A nanobody against the amino-terminal surface of a Robinsoniella pentapeptide repeat protein

The surface covered by the nanobody lay near the amino terminus of a pentapeptide repeat protein from Robinsoniella. It was made of short strands and their connecting loops, with aromatic and aliphatic side chains set among polar and acidic ones.

The target sequence, possibly one domain of the protein, was: MQTYEEQLFETLNLESQLIENAHFIECTFSHCNFFEMKIKNCVFDRCTFRSCTCAGTDFKYTDLKNNDFHHCSLVGISWDELKTKNGITLPFTAFENCVLKYNYFVKLKLNQFSFQGNVMEECYFEDCRLEKTNFQGCQLKNTKFTKNNLAFSDFRDARDYMIDVQTNKVKNARFSYPEAVNLLTGLGIILD

The starting nanobody, 125 residues long, was: QVQLVESGGGSVQAGGSLRLSCAASGQTDSLVFFGWFRQAPGKEREGVAALLLLTGATYYADSVKGRFTVSLDNAKNTVYLQMNSLKPEDTALYYCAATRLASSLPLSPSLYSYWGQGTQVTVSA

The two are predicted to dock like this:
Amino acid sequence: MQTYEEQLFETLNLESQLIENAHFIECTFSHCNFFEMKIKNCVFDRCTFRSCTCAGTDFKYTDLKNNDFHHCSLVGISWDELKTKNGITLPFTAFENCVLKYNYFVKLKLNQFSFQGNVMEECYFEDCRLEKTNFQGCQLKNTKFTKNNLAFSDFRDARDYMIDVQTNKVKNARFSYPEAVNLLTGLGIILD
Amino acid sequence: QVQLVESGGGSVQAGGSLRLSCAASGQTDSLVFFGWFRQAPGKEREGVAALLLLTGATYYADSVKGRFTVSLDNAKNTVYLQMNSLKPEDTALYYCAATRLASSLPLSPSLYSYWGQGTQVTVSA
């Protein structure tokens, strides 16, 4: 197991390469390309990713713990599969100015977490605890919410959300007029 | 503190082969790149080959691509440069180098902090 601590990895093109048996602690990855990488038997612990691109990356036996993502493009990530075995520690602590596409959030405890201002297209939230979670200003085009607890969550200034109020708890959640009309379309009614 | 010692230089005729070795010692566990550089008389030092320790990826100057191969023996902490199909233009003092810095330009001499003494390669026509 190779360990890297507090190291800066800058401007690396890692496309289609393999990293295995590595432990990254408080490392920073800046302007790195992770496209179609294979990452096997690794741990990323309290790392910072800035202006990185990740799409088609194959994670095997790899845990993410408390990582920050800034200005990243993140495509096709199933976050529940990247948690540590204890199930308490989240793979991430922040997404700031990120574009997330085809990201899956399943059975995660995200109470009071902030997604504010991110572009989250074609993402999926299923069976999550999202009480008091902040989605203000998000672009949520084609992002689906199913069987979540969204009580007291904040969707003010969020765009293009599709939330089925019959399968999600939305008591005291905040929405902006007129976008809140989107909640009615989930009832199978026709609005003209 | 990283010490690098090259060996394997010598004289060969054009079309011949040589294998350079670079033994690394000291605090090597956080290195990011190993590199091979060369300097011909009257010319600037130029990058020849580099190896990214994180992934094993290799990088080559266009002038040596397909003829030279860089490799690493982790057990011996030794970096090799296999030089095939040698040309008189390959005549130079060859240096092994290492760095803890990452960059998209792994053949740039300015990236490297640790240098060996160099070993002479002479290719006669």

Residues are numbered sequentially along each chain, without an antibody numbering scheme. Nothing was measured in a laboratory: the structures were computed, and every effect was judged from the modelled interface.

At the start, all three of the nanobody's binding loops (CDR1, CDR2 and CDR3) reached the target. Binder Leu54 lay against target Tyr4, Phe9, Ile19 and Phe24, while binder Thr55 hydrogen-bonded to target Gln17. Binder Ser30 and Arg100 made backbone hydrogen bonds to target Gln7, and binder Phe33, Ala102 and Ser104 rested on the stretch from target Phe9 to Leu12. Each variant carried one mutation and was compared with the working design, the best obtained up to that point.

1. Mutation of valine 32 to lysine, in CDR1, was predicted to destabilize the complex. The valine had only grazed target Gln7, and the lysine variant could not be placed on the target with confidence. So light a contact explained little, although a long, charged side chain may have been hard to accommodate where a compact hydrophobic one had sat. The valine was retained.

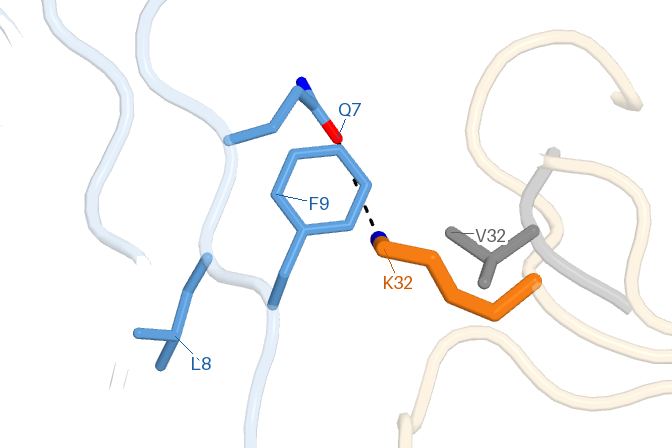
Valine 32 to lysine near target Gln7, Leu8 and Phe9, with the old side chain gray, the new one orange and the target's residues blue. Only one of the repeated predictions is pictured each time, with dashes for its possible hydrogen bonds; the text counts only contacts that most of the models share.

2. Changing serine 103 to threonine, in CDR3, gave a predicted loss. The serine had lain at the margin of target Glu10, Thr11 and Leu12, and no reliable binding arrangement emerged with threonine. Threonine keeps the hydroxyl but branches close to the backbone, which may have disturbed the loop without reaching a new partner. The starting sequence remained the working design.

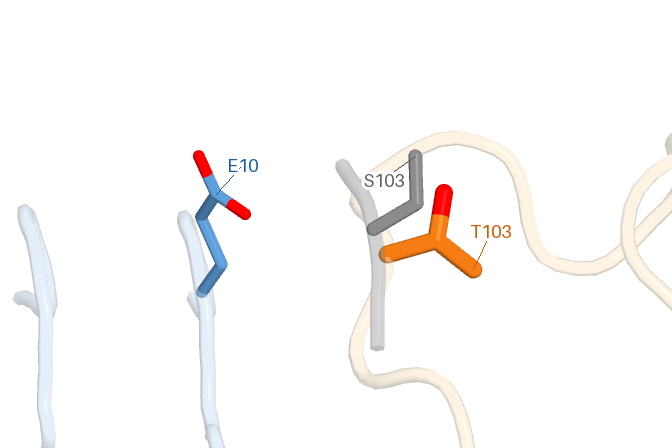
Serine 103 to threonine beside target Glu10.

3. The variant with threonine 55 mutated to leucine, in CDR2, was predicted to bind worse. The threonine had hydrogen-bonded to target Gln17 while resting against Gln17, Leu18 and Ile19; with leucine, the position of the nanobody became uncertain. Hydrophobic neighbors alone did not appear to justify a larger hydrophobic residue, since leucine has no side-chain group that can hydrogen-bond. The mutation was discarded.

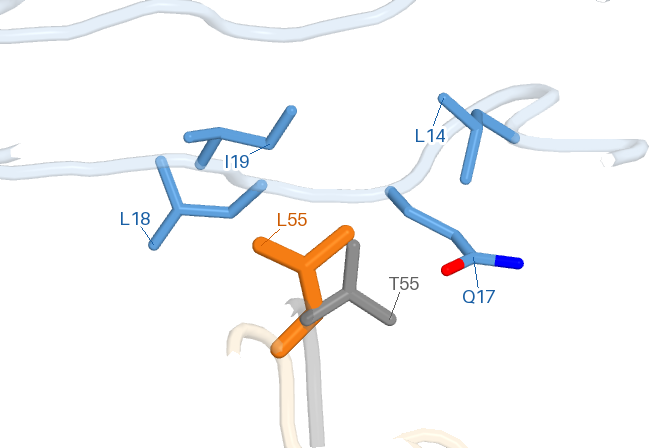
Threonine 55 to leucine, superimposed on the earlier design's pose, with target Leu14, Gln17, Leu18 and Ile19.

4. Replacing leucine 54 with phenylalanine, in CDR2, produced a predicted gain. The ring kept the leucine's contacts with target Tyr4, Phe9, Ile19 and Phe24 and also reached Leu12 and Leu14. Elsewhere, binder Leu31 acquired a backbone hydrogen bond to target Tyr4. A broad, nonpolar ring probably filled this aromatic and aliphatic patch more completely than leucine had. The variant became the working design.

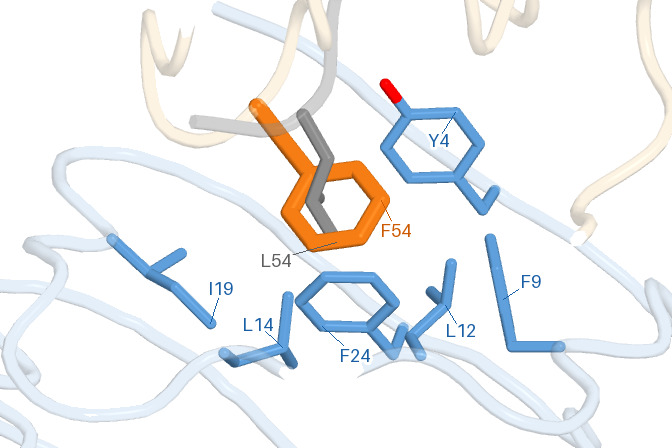
Leucine 54 to phenylalanine among target Tyr4, Phe9, Leu12, Leu14, Ile19 and Phe24.

5. Mutation of serine 104 to glycine, in CDR3, left predicted binding essentially unchanged. The serine had lain against target Thr11 and formed a backbone hydrogen bond with it. Glycine gave up the packing but still bonded to Thr11, main chain to main chain, which suggested that the serine side chain contributed little. With no advantage to the change, the working design kept its serine.

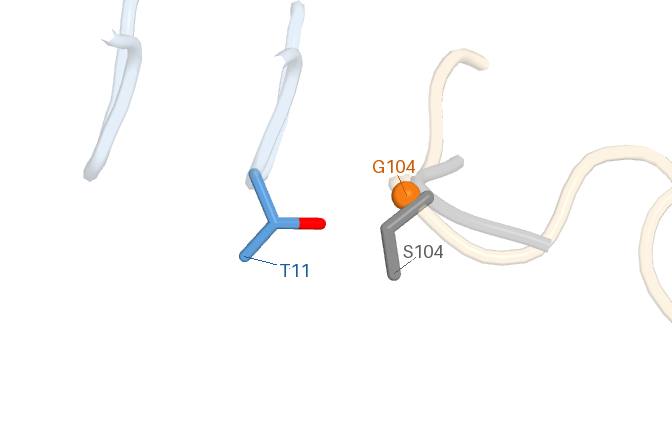
Serine 104 to glycine next to target Thr11.

6. Converting phenylalanine 54 to tyrosine was predicted to destabilize the complex severely. The phenylalanine had been surrounded by target Tyr4, Phe9, Leu12, Leu14, Ile19 and Phe24, whereas the tyrosine variant had no dependable placement. The two residues differ only by a hydroxyl, which lengthens the ring and is costly to bury without a hydrogen-bonding partner. The patch probably lacked either the room or the partner, and phenylalanine stayed.

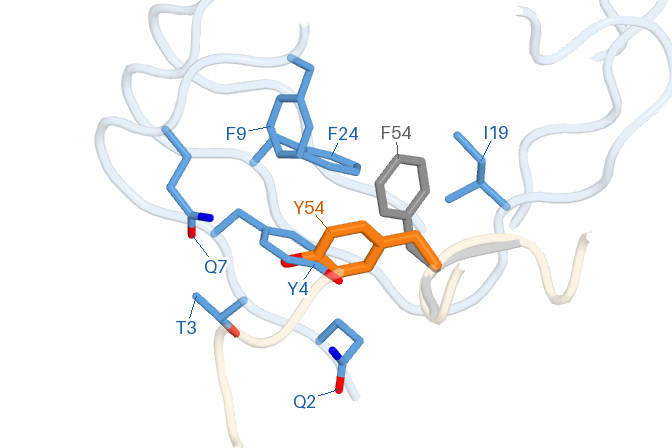
Phenylalanine 54 to tyrosine, overlaid on the earlier design's pose, with target residues including Tyr4, Gln7, Phe9, Ile19 and Phe24.

7. The mutation of aspartate 29 to leucine, in CDR1, resulted in a predicted loss. The aspartate had made only glancing contact with target Gln2, Thr3 and Tyr4, and the leucine variant was not modelled in any convincing orientation. These contacts did not account for the result, though a small polar residue may have suited the loop at this edge of the site. The working design was unaltered.

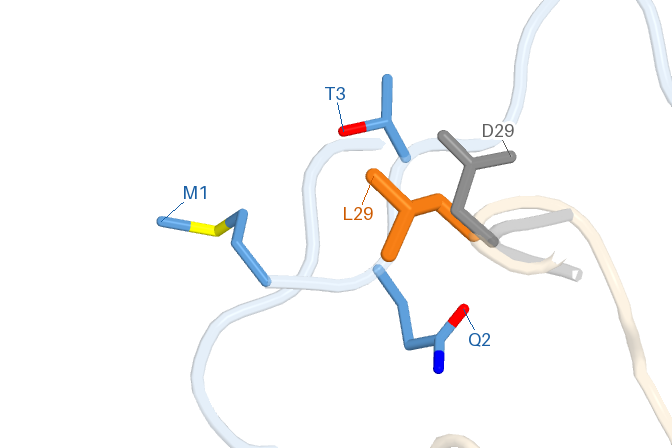
Aspartate 29 to leucine near target Met1, Gln2 and Thr3.

8. With phenylalanine 54 mutated to alanine, the nanobody was predicted to bind much worse. A methyl group could not span the surface that the ring had covered, from target Tyr4 and Phe9 to Ile19 and Phe24, and no well-defined complex was obtained. Taken with the leucine and tyrosine results, this implied that the position needed bulk as well as nonpolar character. Alanine was not adopted.

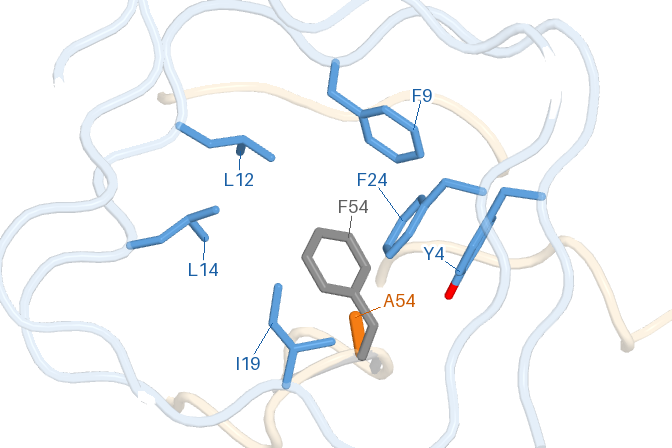
Phenylalanine 54 to alanine, placed on the earlier design's pose, with target Tyr4, Phe9, Leu12, Leu14, Ile19 and Phe24.

9. Exchanging serine 104 for proline was predicted to stabilize the complex. Proline continued to rest on target Thr11, but the backbone hydrogen bond was gone, so the contacts alone did not explain the gain. Its ring restricts the main chain and may have held CDR3 in a shape suited to the target, something neither serine nor glycine would enforce. Pro104 joined Phe54 in the working design.

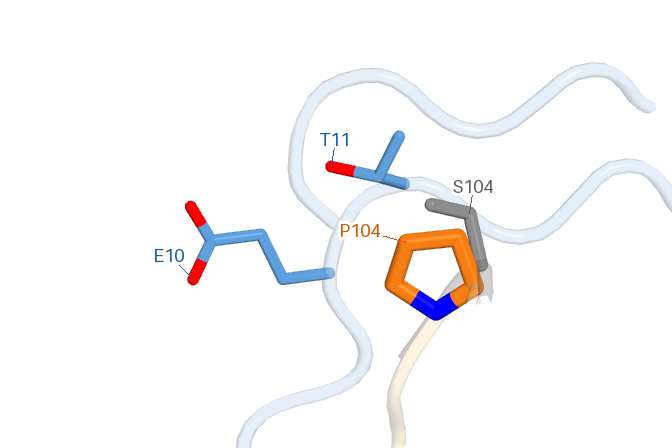
Serine 104 to proline beside target Glu10 and Thr11.

10. The variant that changed serine 103 to lysine was predicted to bind better. Where serine had merely brushed target Glu10 and Leu12, lysine lay against Glu10 and formed a salt bridge with it. Neighboring binder Ala102 gained a hydrogen bond between its main chain and that of Glu10, while losing its packing on Leu12. Lysine probably helped by supplying reach and positive charge, both absent from serine and threonine. It was carried forward with Phe54 and Pro104.

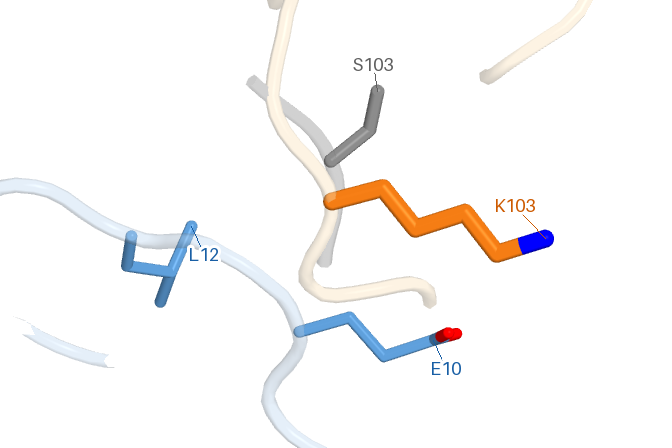
Serine 103 to lysine with target Glu10 and Leu12.

11. Mutation of threonine 55 to tryptophan brought a large predicted loss. In the working design the threonine still hydrogen-bonded to target Gln17 and lay against Gln17 and Leu18; the tryptophan variant yielded no trustworthy model of the complex. Like leucine, tryptophan removed the hydroxyl and added bulk, so the position appeared to prefer a small polar residue. Threonine was kept.

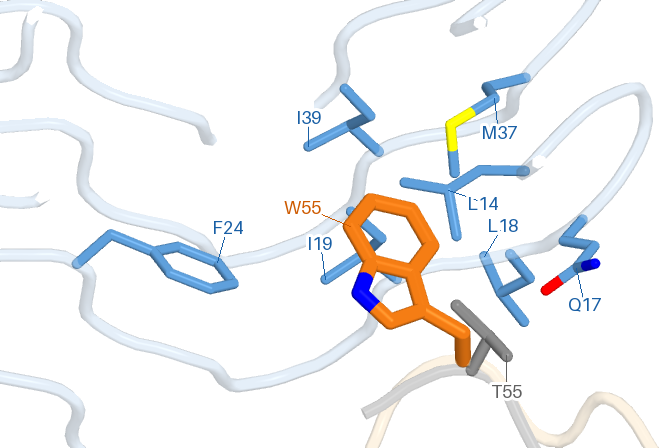
Threonine 55 to tryptophan, superimposed on the earlier design's pose, with target residues including Leu14, Gln17, Leu18, Ile19 and Phe24.

12. Changing valine 32 to glycine was predicted to destabilize the complex strongly. By this stage the valine was packed against target Tyr4, and without it the binding mode was unresolved. Glycine removed that nonpolar contact and may also have loosened CDR1. Together with the lysine variant, the result pointed to a compact hydrophobic side chain, and valine remained in place.

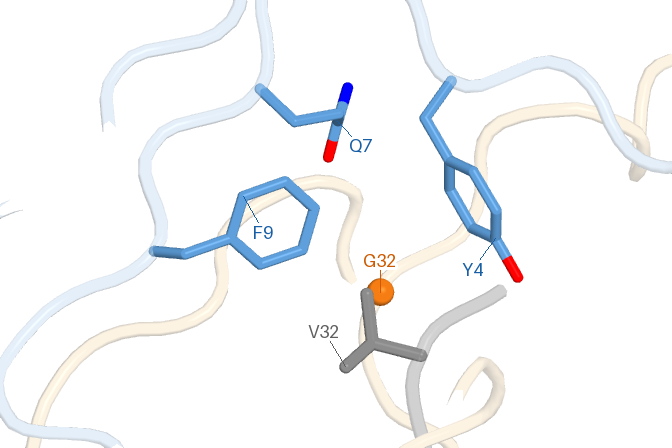
Valine 32 to glycine near target Tyr4, Gln7 and Phe9.

13. The nanobody with phenylalanine 33 mutated to leucine, in CDR1, was predicted to bind far worse. The ring had scarcely reached target Leu12 in the working design, yet the variant could not be positioned reliably. Direct contact did not explain a loss of this size; the ring may instead have supported the nanobody's own loops. The mutation was dropped.

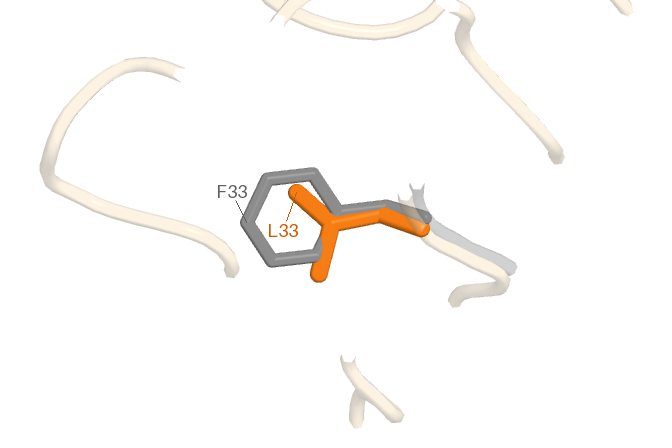
Phenylalanine 33 to leucine, with no target residue near enough to be drawn.

14. Replacing alanine 102 with valine, in CDR3, led to a large predicted loss. The alanine had sat against target Phe9 with its main chain hydrogen-bonded to that of Glu10, and the valine variant gave no clear arrangement. Main-chain pairing requires a close approach, which the extra methyl groups probably obstructed. The working design retained alanine.

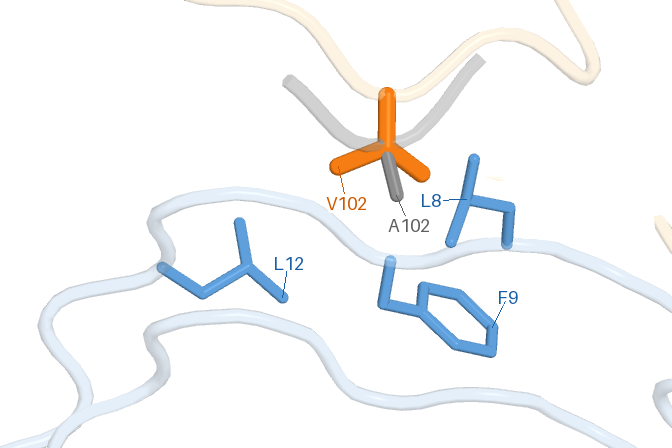
Alanine 102 to valine beside target Leu8, Phe9 and Leu12.

15. Mutation of phenylalanine 54 to serine was predicted to destabilize the complex greatly. The ring had been packed against target Tyr4, Phe9, Leu14, Ile19 and Phe24, and with serine the model no longer located the nanobody with confidence. Serine combined the likely drawbacks of alanine and tyrosine, being too small to cover the patch and presenting a hydroxyl to nonpolar neighbors. Phenylalanine again stayed.

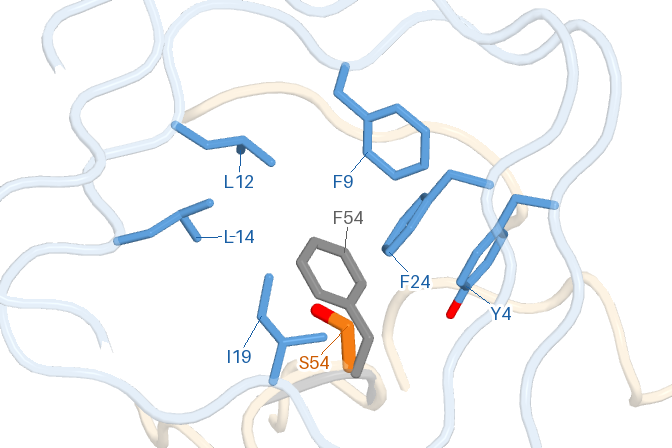
Phenylalanine 54 to serine, overlaid on the earlier design's pose, with target Tyr4, Phe9, Leu12, Leu14, Ile19 and Phe24.

16. Changing phenylalanine 33 to isoleucine caused a large predicted loss. As with leucine, the modelled complex became uncertain, although the ring had only skimmed target Leu12. That both aliphatic residues fared poorly suggested a need for the ring's size or flat shape, perhaps within the nanobody itself. The variant was set aside.

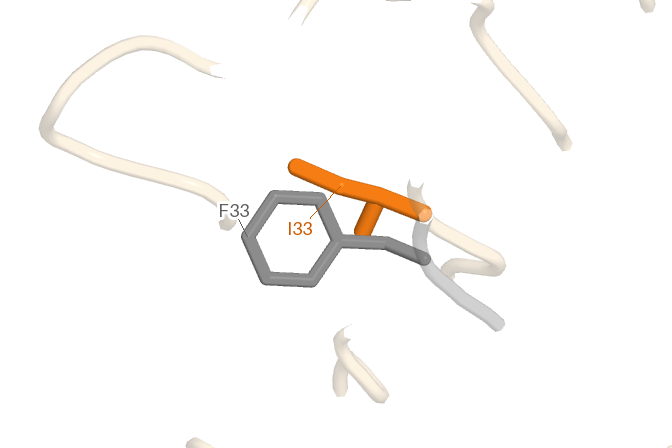
Phenylalanine 33 to isoleucine, with no target residue lying close enough to be shown.

The best design overall was variant 10, which combined leucine 54 to phenylalanine, serine 103 to lysine and serine 104 to proline. It was predicted to bind far better than the starting nanobody, and its interface was modelled with confidence.

Its sequence was: QVQLVESGGGSVQAGGSLRLSCAASGQTDSLVFFGWFRQAPGKEREGVAALLLFTGATYYADSVKGRFTVSLDNAKNTVYLQMNSLKPEDTALYYCAATRLAKPLPLSPSLYSYWGQGTQVTVSA

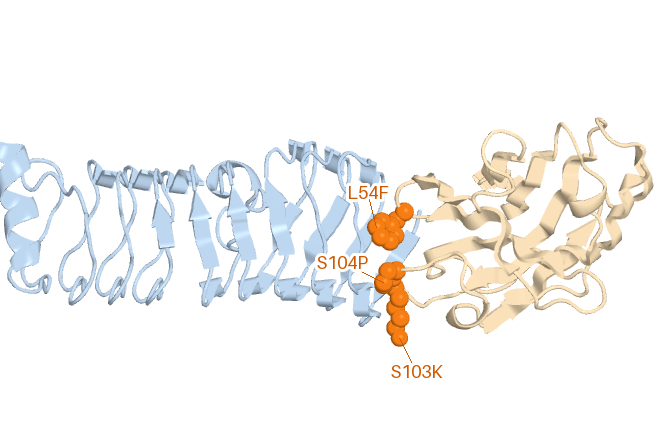
The whole final complex, with the target pale blue, the binder pale orange and the side chains that differ from the start as orange spheres.

The predictions favored a binder that placed a large, wholly nonpolar ring at position 54, against target Tyr4, Phe9, Leu14, Ile19 and Phe24. Beside it they favored a small hydrogen-bonding residue, Thr55, for target Gln17. In CDR3 they favored the small Ala102 against target Phe9, a long positive side chain at 103 for target Glu10, and proline at 104 on target Thr11. In CDR1, the compact Val32 covered target Tyr4, while binder Asp29, Ser30 and Leu31 made backbone hydrogen bonds to target Thr3, Gln7 and Tyr4, respectively; binder Arg100 also bonded to Gln7.

The changes to avoid, by the same predictions, were a hydroxyl or a small side chain at 54, added bulk at 55 or 102, threonine at 103, and lysine or glycine at 32. Binder Asp29 and Phe33 were also best left alone, since their replacements were predicted to weaken binding even though the original residues had touched the target only lightly.